The binder covers a surface of the UPF0250 protein HI_0028, from Pasteurellaceae, where a helix near the N-terminus runs through a loop into a strand, mixing charged and hydrophobic side chains.

Target: MTIENDYAKLKELMEFPAKMTFKVAGINREGLAQDLIQVVQKYIKGDYIPKEKRSSKGTYNSVSIDIIAENFDQVETLYKELAKVEGVKMVI

Starting antibody Fv: VH: QVQLVQSGAEVKKPGASVKVSCKASGYTFTGHFMHWVRQAPGQGLEWMGRIYAESGGTKYAPRLQDRVTMTRDTSTSTVYMELSSLRSEDTAVYYCARLTNADSGYWGQGTTVTVSS VL: DVVMTQSPLSLPVTLGQPASISCKSSQSLYFIQLGQLLNWFQQRPGQSPRRLIYRGTKRASGVPDRFSGSGSGTDFTLKISRVEAEDVGVYYCMQRVEVPPTFGQGTRLEIK

Computed backbone of the complex, before any changes:
């Protein structure tokens, strides 16, 4: 199963409005969570309380943000834009 | 406030068809799926299919796909479910429903379809 | 099709006592980004179903906190901490990870 097949199935399974969590792994740096929240707020207004988790060695940080998406375009846009934030390694 | 209002009860003979309507209000109709679920007397729930309001794209339960057709009218925010070649086992209450991934879920009041000779 | 198996199918309970309903699926209900695509519905006598729990553990809006969902993968449980008279009805689990979505057989909760 390719990554494209997984995105196609996600698009087919998502019914909106959809509660979902973006998990963002990146370098442990000051301001990472705030930068990610600013991106989310640009596209989906809301009160966001990110959950942060450091790796055991402290090199990386995982930031989880719960959102309510109204359509798949918002989901796609957030995947693209969150990946552009400085220090981000992966958006899941 | 989301409301799903269905058409009234129907009595049909075997071999006929039935078309049930479901009028939606209180949300952006075109951005959402509508599901149909039925329940025979004293029985559990059976998913029949769903339609995406914007495109009209459908998916049906495999055991019904030869007999079920779902359509919509975006100008009236109404979804239709038509079941053909009716049999006595199609006697059921038919529900339209939004089965969302958010905490909101909405069901119509149900439409009783009775198939008898 | 994904088979959903509920137990028990009949559940007589004394008022004020806890109740527990099991739902097992023939395959995992987990899907990345969306979690456990398992819902619990309540159908009171003569009424349309209403959602109690979505994504396995999350209470729907307006559902009393005496209802809770737990489980993951293939094993799920709905619990009612203190059964009230208004809880009489039939409870269904439903998976939405594969087409067609499928329901369990239902568990009829009665006050004994």

All structures here were predicted, and all changes in binding computed rather than measured. Numbering is sequential along each chain. Each variant was built on the parent sequence, meaning the best design up to that point.

## Variant 1

With heavy-chain H35R + L99N in place, the target was predicted to be engaged about as well as by the parent sequence. In CDR-H1, H35 had no stable contact, whereas arginine formed a salt bridge with target E15. Position 99, in CDR-H3, only grazed E15 either way. The added charge pair brought no net benefit in this combination, and neither swap was kept.

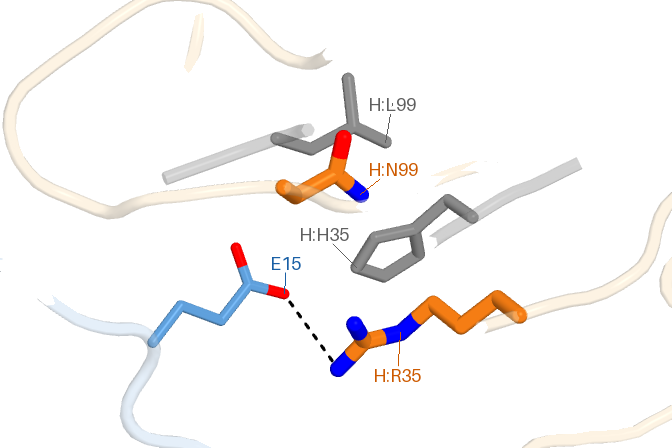
Heavy-chain H35R + L99N beside target E15, with old side chains gray, new ones orange and the target blue. Here and below, any dashes link polar atoms that lie close in one sampled model; the description keeps to bonds found in a majority of the models.

## Variant 2

Light-chain I32W + R96D produced no real departure from the parent's predicted affinity. In CDR-L1, I32 had rested on target I92, while tryptophan lay against N5, Y7, L10 and Y79 in a shifted pose. In CDR-L3, aspartate gave up R96's salt bridge to target E15 and hydrogen bond to the L13 backbone. New packing may have offset those losses. The parent stood.

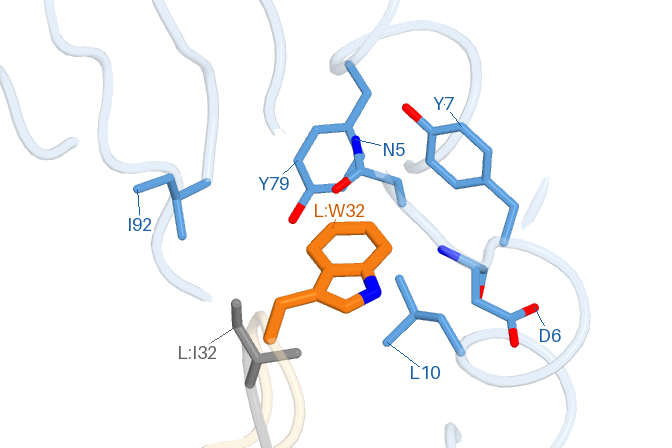
Light-chain I32W with target N5, Y7, L10, Y79 and I92.

## Variant 3

For heavy-chain A102F, the computed verdict was neutral. This CDR-H3 alanine had only brushed target P17, and phenylalanine settled against M14 and A18. The contacts do not explain why the extra packing gained nothing, and alanine stayed.

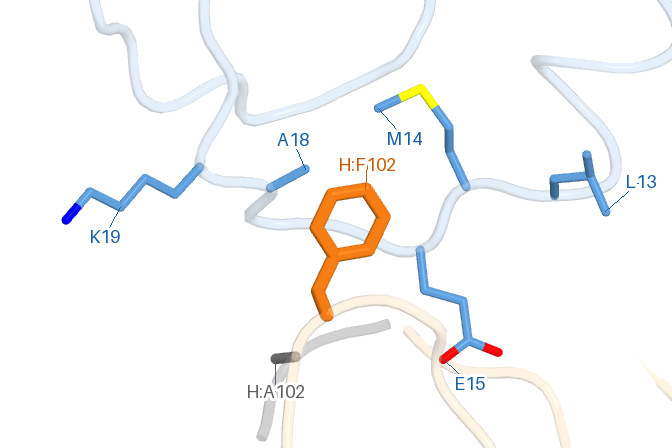
Heavy-chain A102F near target M14 and A18, with the old binder laid onto the new pose.

## Variant 4

For heavy-chain N101I + light-chain I32L, predicted affinity fell relative to the parent. Heavy-chain N101 had skimmed target L13 and E15, and light-chain I32 had leaned on I92. The variant could not be placed reliably, so neither a mechanism nor the responsible swap could be identified. Both were dropped.

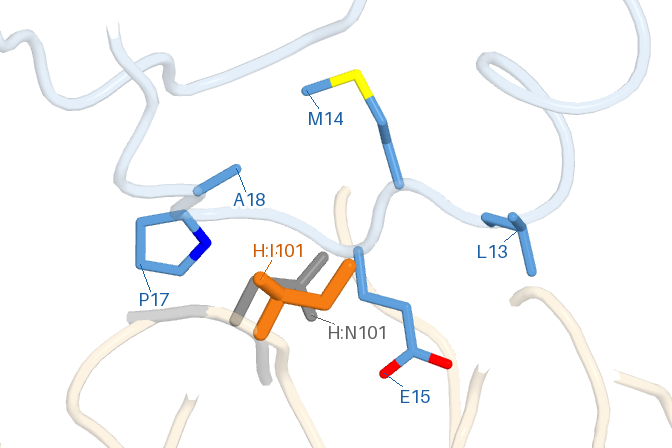
Heavy-chain N101I laid onto the parent's pose, near target L13, E15 and P17.

## Variant 5

In the presence of light-chain V99L, modelled binding appeared enhanced. The CDR-L3 valine had made no lasting contact, but leucine, a carbon longer, reached target E12. The pose also shifted, adding a backbone hydrogen bond between heavy-chain G31 and target F16, and bringing light-chain F31 against D6. The benefit may have come from both reach and reseating. This became the parent sequence.

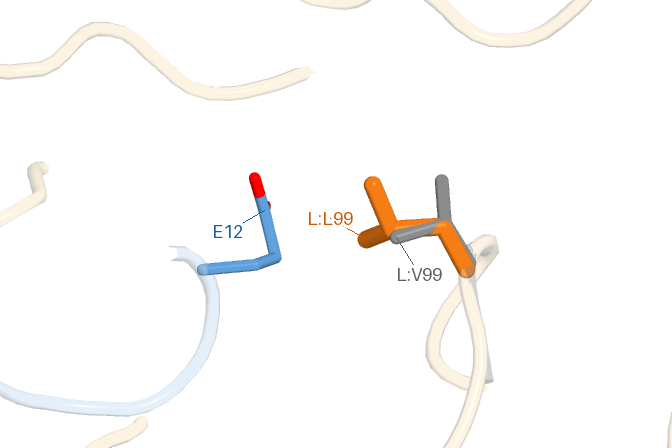
Light-chain V99L beside target E12, with the old binder laid onto the new pose.

## Variant 6

With heavy-chain T100S + light-chain F31S, the target was predicted to be held better than by the parent. In CDR-H3, T100 had hardly met target E15, whereas serine sat against P17 and hydrogen-bonded to its backbone. In CDR-L1, removing the F31 ring forfeited packing on target D6, K9, L10 and L13.

The binder moved again. Heavy-chain H35 gained a hydrogen bond to target E15, and heavy-chain R50 one to the E12 backbone, while heavy-chain G31, H32 and F33 each lost a contact. The new polar contacts may have outweighed the lost packing, though neither swap can be credited alone. Both were carried forward.

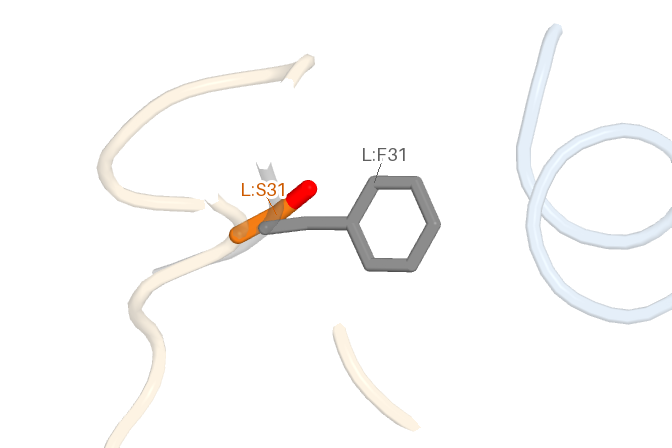
Light-chain F31S, with the old binder laid onto the new pose and no target residue close enough to draw.

## Variant 7

Heavy-chain R50Y + L99N brought a steep decline in predicted affinity. In CDR-H2, R50 had hydrogen-bonded to the target E12 backbone and formed a salt bridge with E15, which heavy-chain L99 merely grazed. No dependable pose emerged. Since L99N had been tolerated alongside H35R, losing a positive charge beside these glutamates is the likelier cause. The parent was retained.

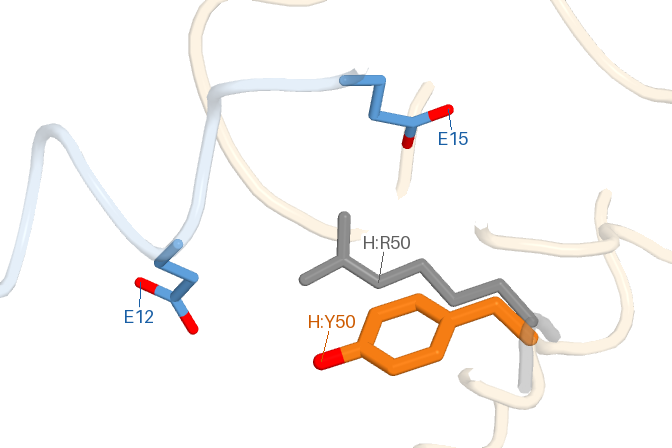
Heavy-chain R50Y laid onto the parent's pose, with target E12 and E15.

## Variant 8

The computed verdict on heavy-chain G105A was a gain. Neither residue at this CDR-H3 position made a persistent target contact. Elsewhere, light-chain R96 gained packing on target E15, while heavy-chain S100 lost its hydrogen bond to P17 and heavy-chain N101 its packing on M14. Those changes hardly explain the gain, though alanine may have steadied the loop by restricting its backbone. The swap joined the parent sequence.

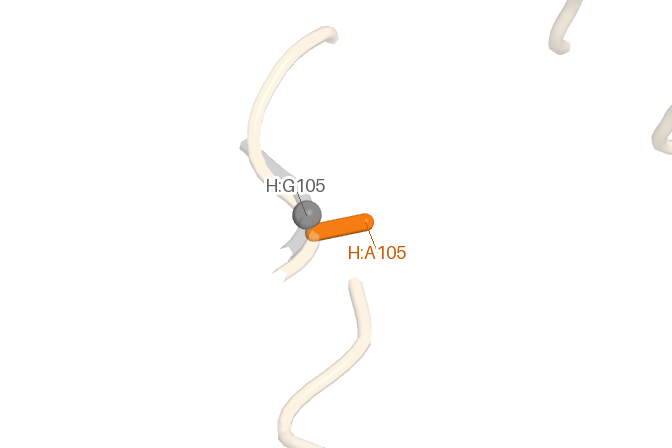
Heavy-chain G105A, with no target residue near enough to draw.

## Variant 9

For heavy-chain S104R, expected affinity dropped below the parent's. The CDR-H3 serine had lightly touched target P17, and arginine found no steady partner. A long, charged side chain may have been awkward to accommodate here, so far as the sparse contacts allow a guess. Serine stayed.

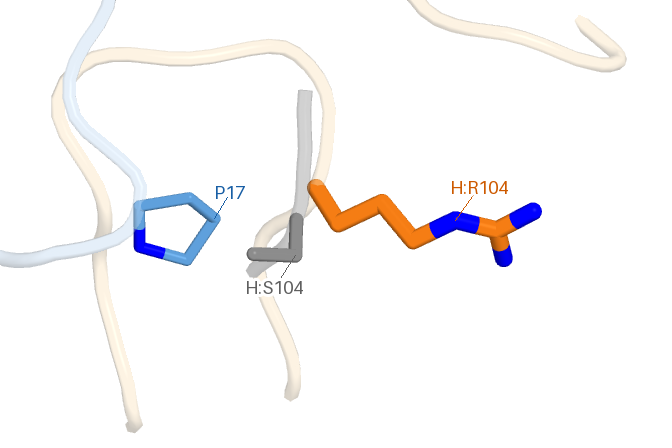
Heavy-chain S104R near target P17.

## Variant 10

With heavy-chain S100Y + light-chain L34I present, modelled binding appeared greatly diminished. Heavy-chain S100 had lain against target P17, and light-chain L34, in CDR-L1, among L10, L13, M14 and M20. The variant had no trustworthy pose. Tyrosine might have crowded the proline, or isoleucine's branching near the backbone might have spoiled the hydrophobic fit. Neither was kept.

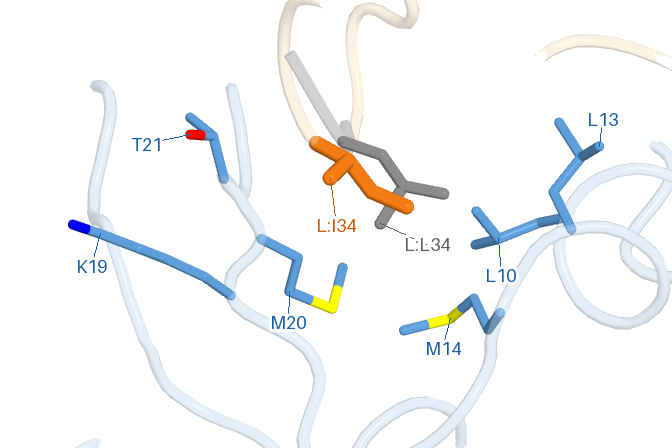
Light-chain L34I laid onto the parent's pose, among target L10, L13, M14 and M20.

## Variant 11

With light-chain E98D in place, predicted engagement roughly matched the parent's. Both acids at this CDR-L3 position formed a salt bridge with target K9, suggesting that the flexible lysine could accommodate a shorter partner. Glutamate was retained.

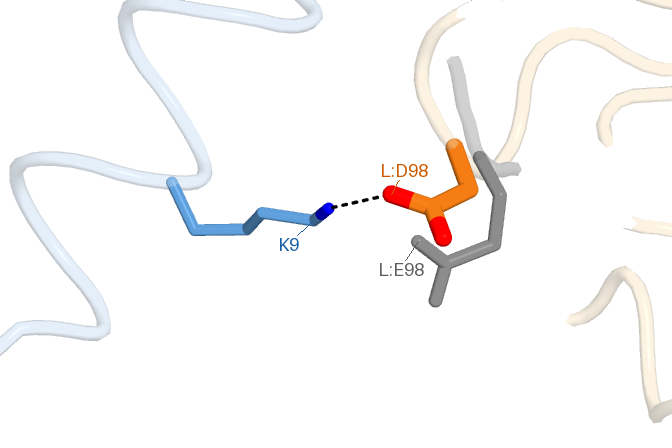
Light-chain E98D beside target K9.

## Variant 12

Light-chain L37F gave a decline from the parent in computed affinity. Both side chains at this CDR-L1 position only brushed target L13. However, light-chain L34 lost its packing on L13 and heavy-chain R50 its salt bridge to E15, while heavy-chain R98 gained a hydrogen bond to the F16 backbone. The bulkier ring probably disturbed the interface indirectly, and it was discarded.

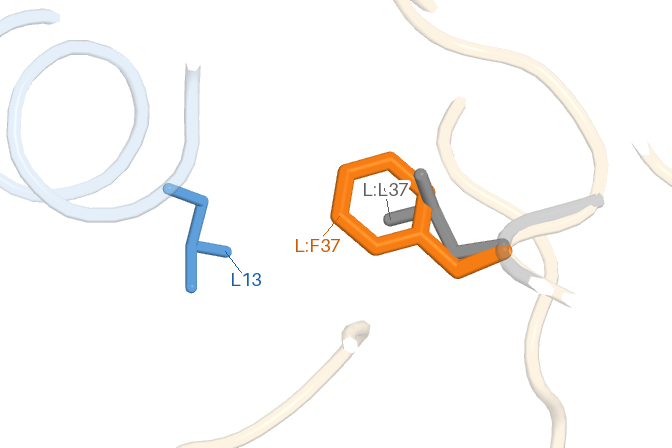
Light-chain L37F beside target L13.

## Variant 13

For light-chain R96D alone, the predicted verdict was a heavy loss. R96 had packed against target E15 and formed a salt bridge with it, and the aspartate variant could not be positioned with confidence. An acid facing an acid plausibly disfavored this pose. The same swap had been tolerated with I32W on the starting design, perhaps because that complex shifted and had tryptophan packing to compensate. Arginine stayed.

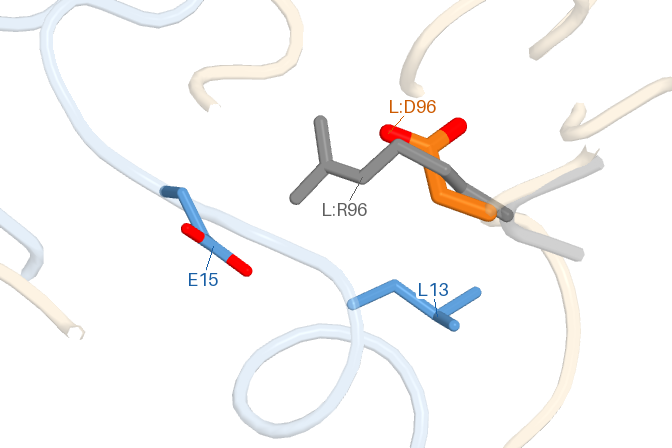
Light-chain R96D laid onto the parent's pose, with target L13 and E15.

## Variant 14

For heavy-chain H35N + S100T, predicted affinity rose above the parent's. Asparagine kept the hydrogen bond to target E15 without histidine's packing. Threonine, the starting residue at 100, now touched target F16 as well as P17. A compact donor and an extra methyl may have fitted this loop more snugly, but their effects were not separated. Both were carried forward.

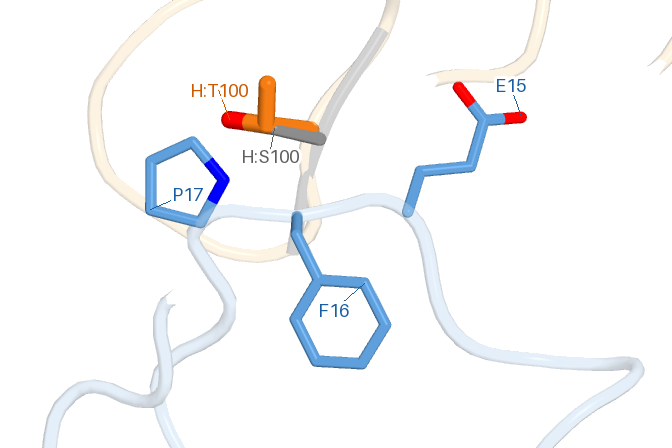
Heavy-chain S100T with target E15, F16 and P17.

## Variant 15

In the presence of heavy-chain A102W + light-chain R96K, modelled binding appeared much weaker. Heavy-chain A102 had nestled against target P17 and A18, sharing a backbone hydrogen bond with P17, and light-chain R96 had paired with E15. No reliable pose was found. Lysine keeps the charge but may have missed arginine's geometry. Tryptophan may also have been too large, although phenylalanine was tolerated there in the starting design. Neither swap was kept.

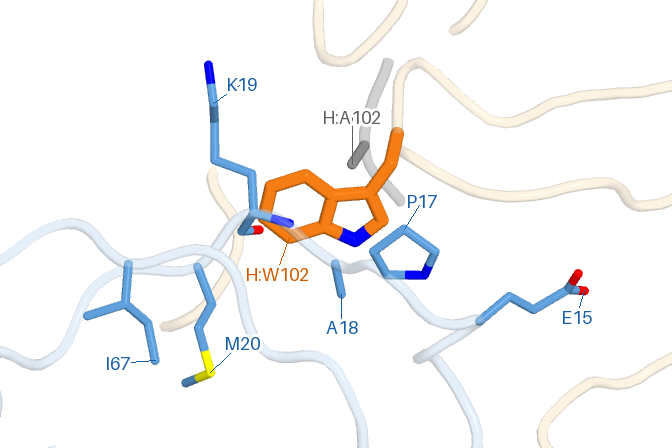
Heavy-chain A102W laid onto the parent's pose, near target P17, A18 and K19.

## The resulting design

Variant 14 was the best overall, predicted to bind far better than the start. It carried heavy-chain H35N + G105A and light-chain F31S + V99L.

Final sequence: VH: QVQLVQSGAEVKKPGASVKVSCKASGYTFTGHFMNWVRQAPGQGLEWMGRIYAESGGTKYAPRLQDRVTMTRDTSTSTVYMELSSLRSEDTAVYYCARLTNADSAYWGQGTTVTVSS VL: DVVMTQSPLSLPVTLGQPASISCKSSQSLYSIQLGQLLNWFQQRPGQSPRRLIYRGTKRASGVPDRFSGSGSGTDFTLKISRVEAEDVGVYYCMQRVELPPTFGQGTRLEIK

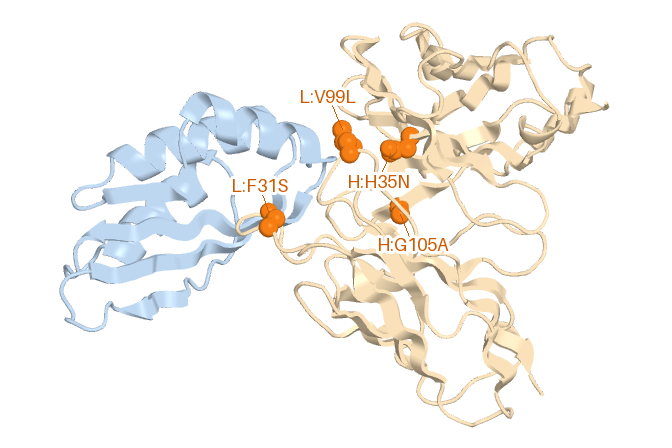
The final complex, with the target pale blue, the binder pale orange and side chains that differ from the start as orange spheres.

The predictions favor positive charges and hydrogen-bond donors around the target's E12 and E15. Light-chain R96 and heavy-chain N35 met E15, with heavy-chain F33 packed alongside. Heavy-chain K59 paired with E12, heavy-chain R50 bonded to its backbone, and light-chain L99 lay against it. Target K9 accepted either acid at light-chain 98.

They also favor compact CDR-H3 residues along the target loop: heavy-chain T100 against F16 and P17, heavy-chain N101 and A102 making backbone hydrogen bonds, and alanine at heavy-chain 105. On the hydrophobic patch, light-chain I32, Q33 and L34 together covered target L10, L13, M14, M20 and I92.

The predictions argue against phenylalanine at light-chain 37, arginine at heavy-chain 104 and, in this pose, an acid at light-chain 96. Replacing heavy-chain R50 or N101 or light-chain L34, or introducing heavy-chain Y100 or W102, also looks risky, though those swaps were only seen in pairs.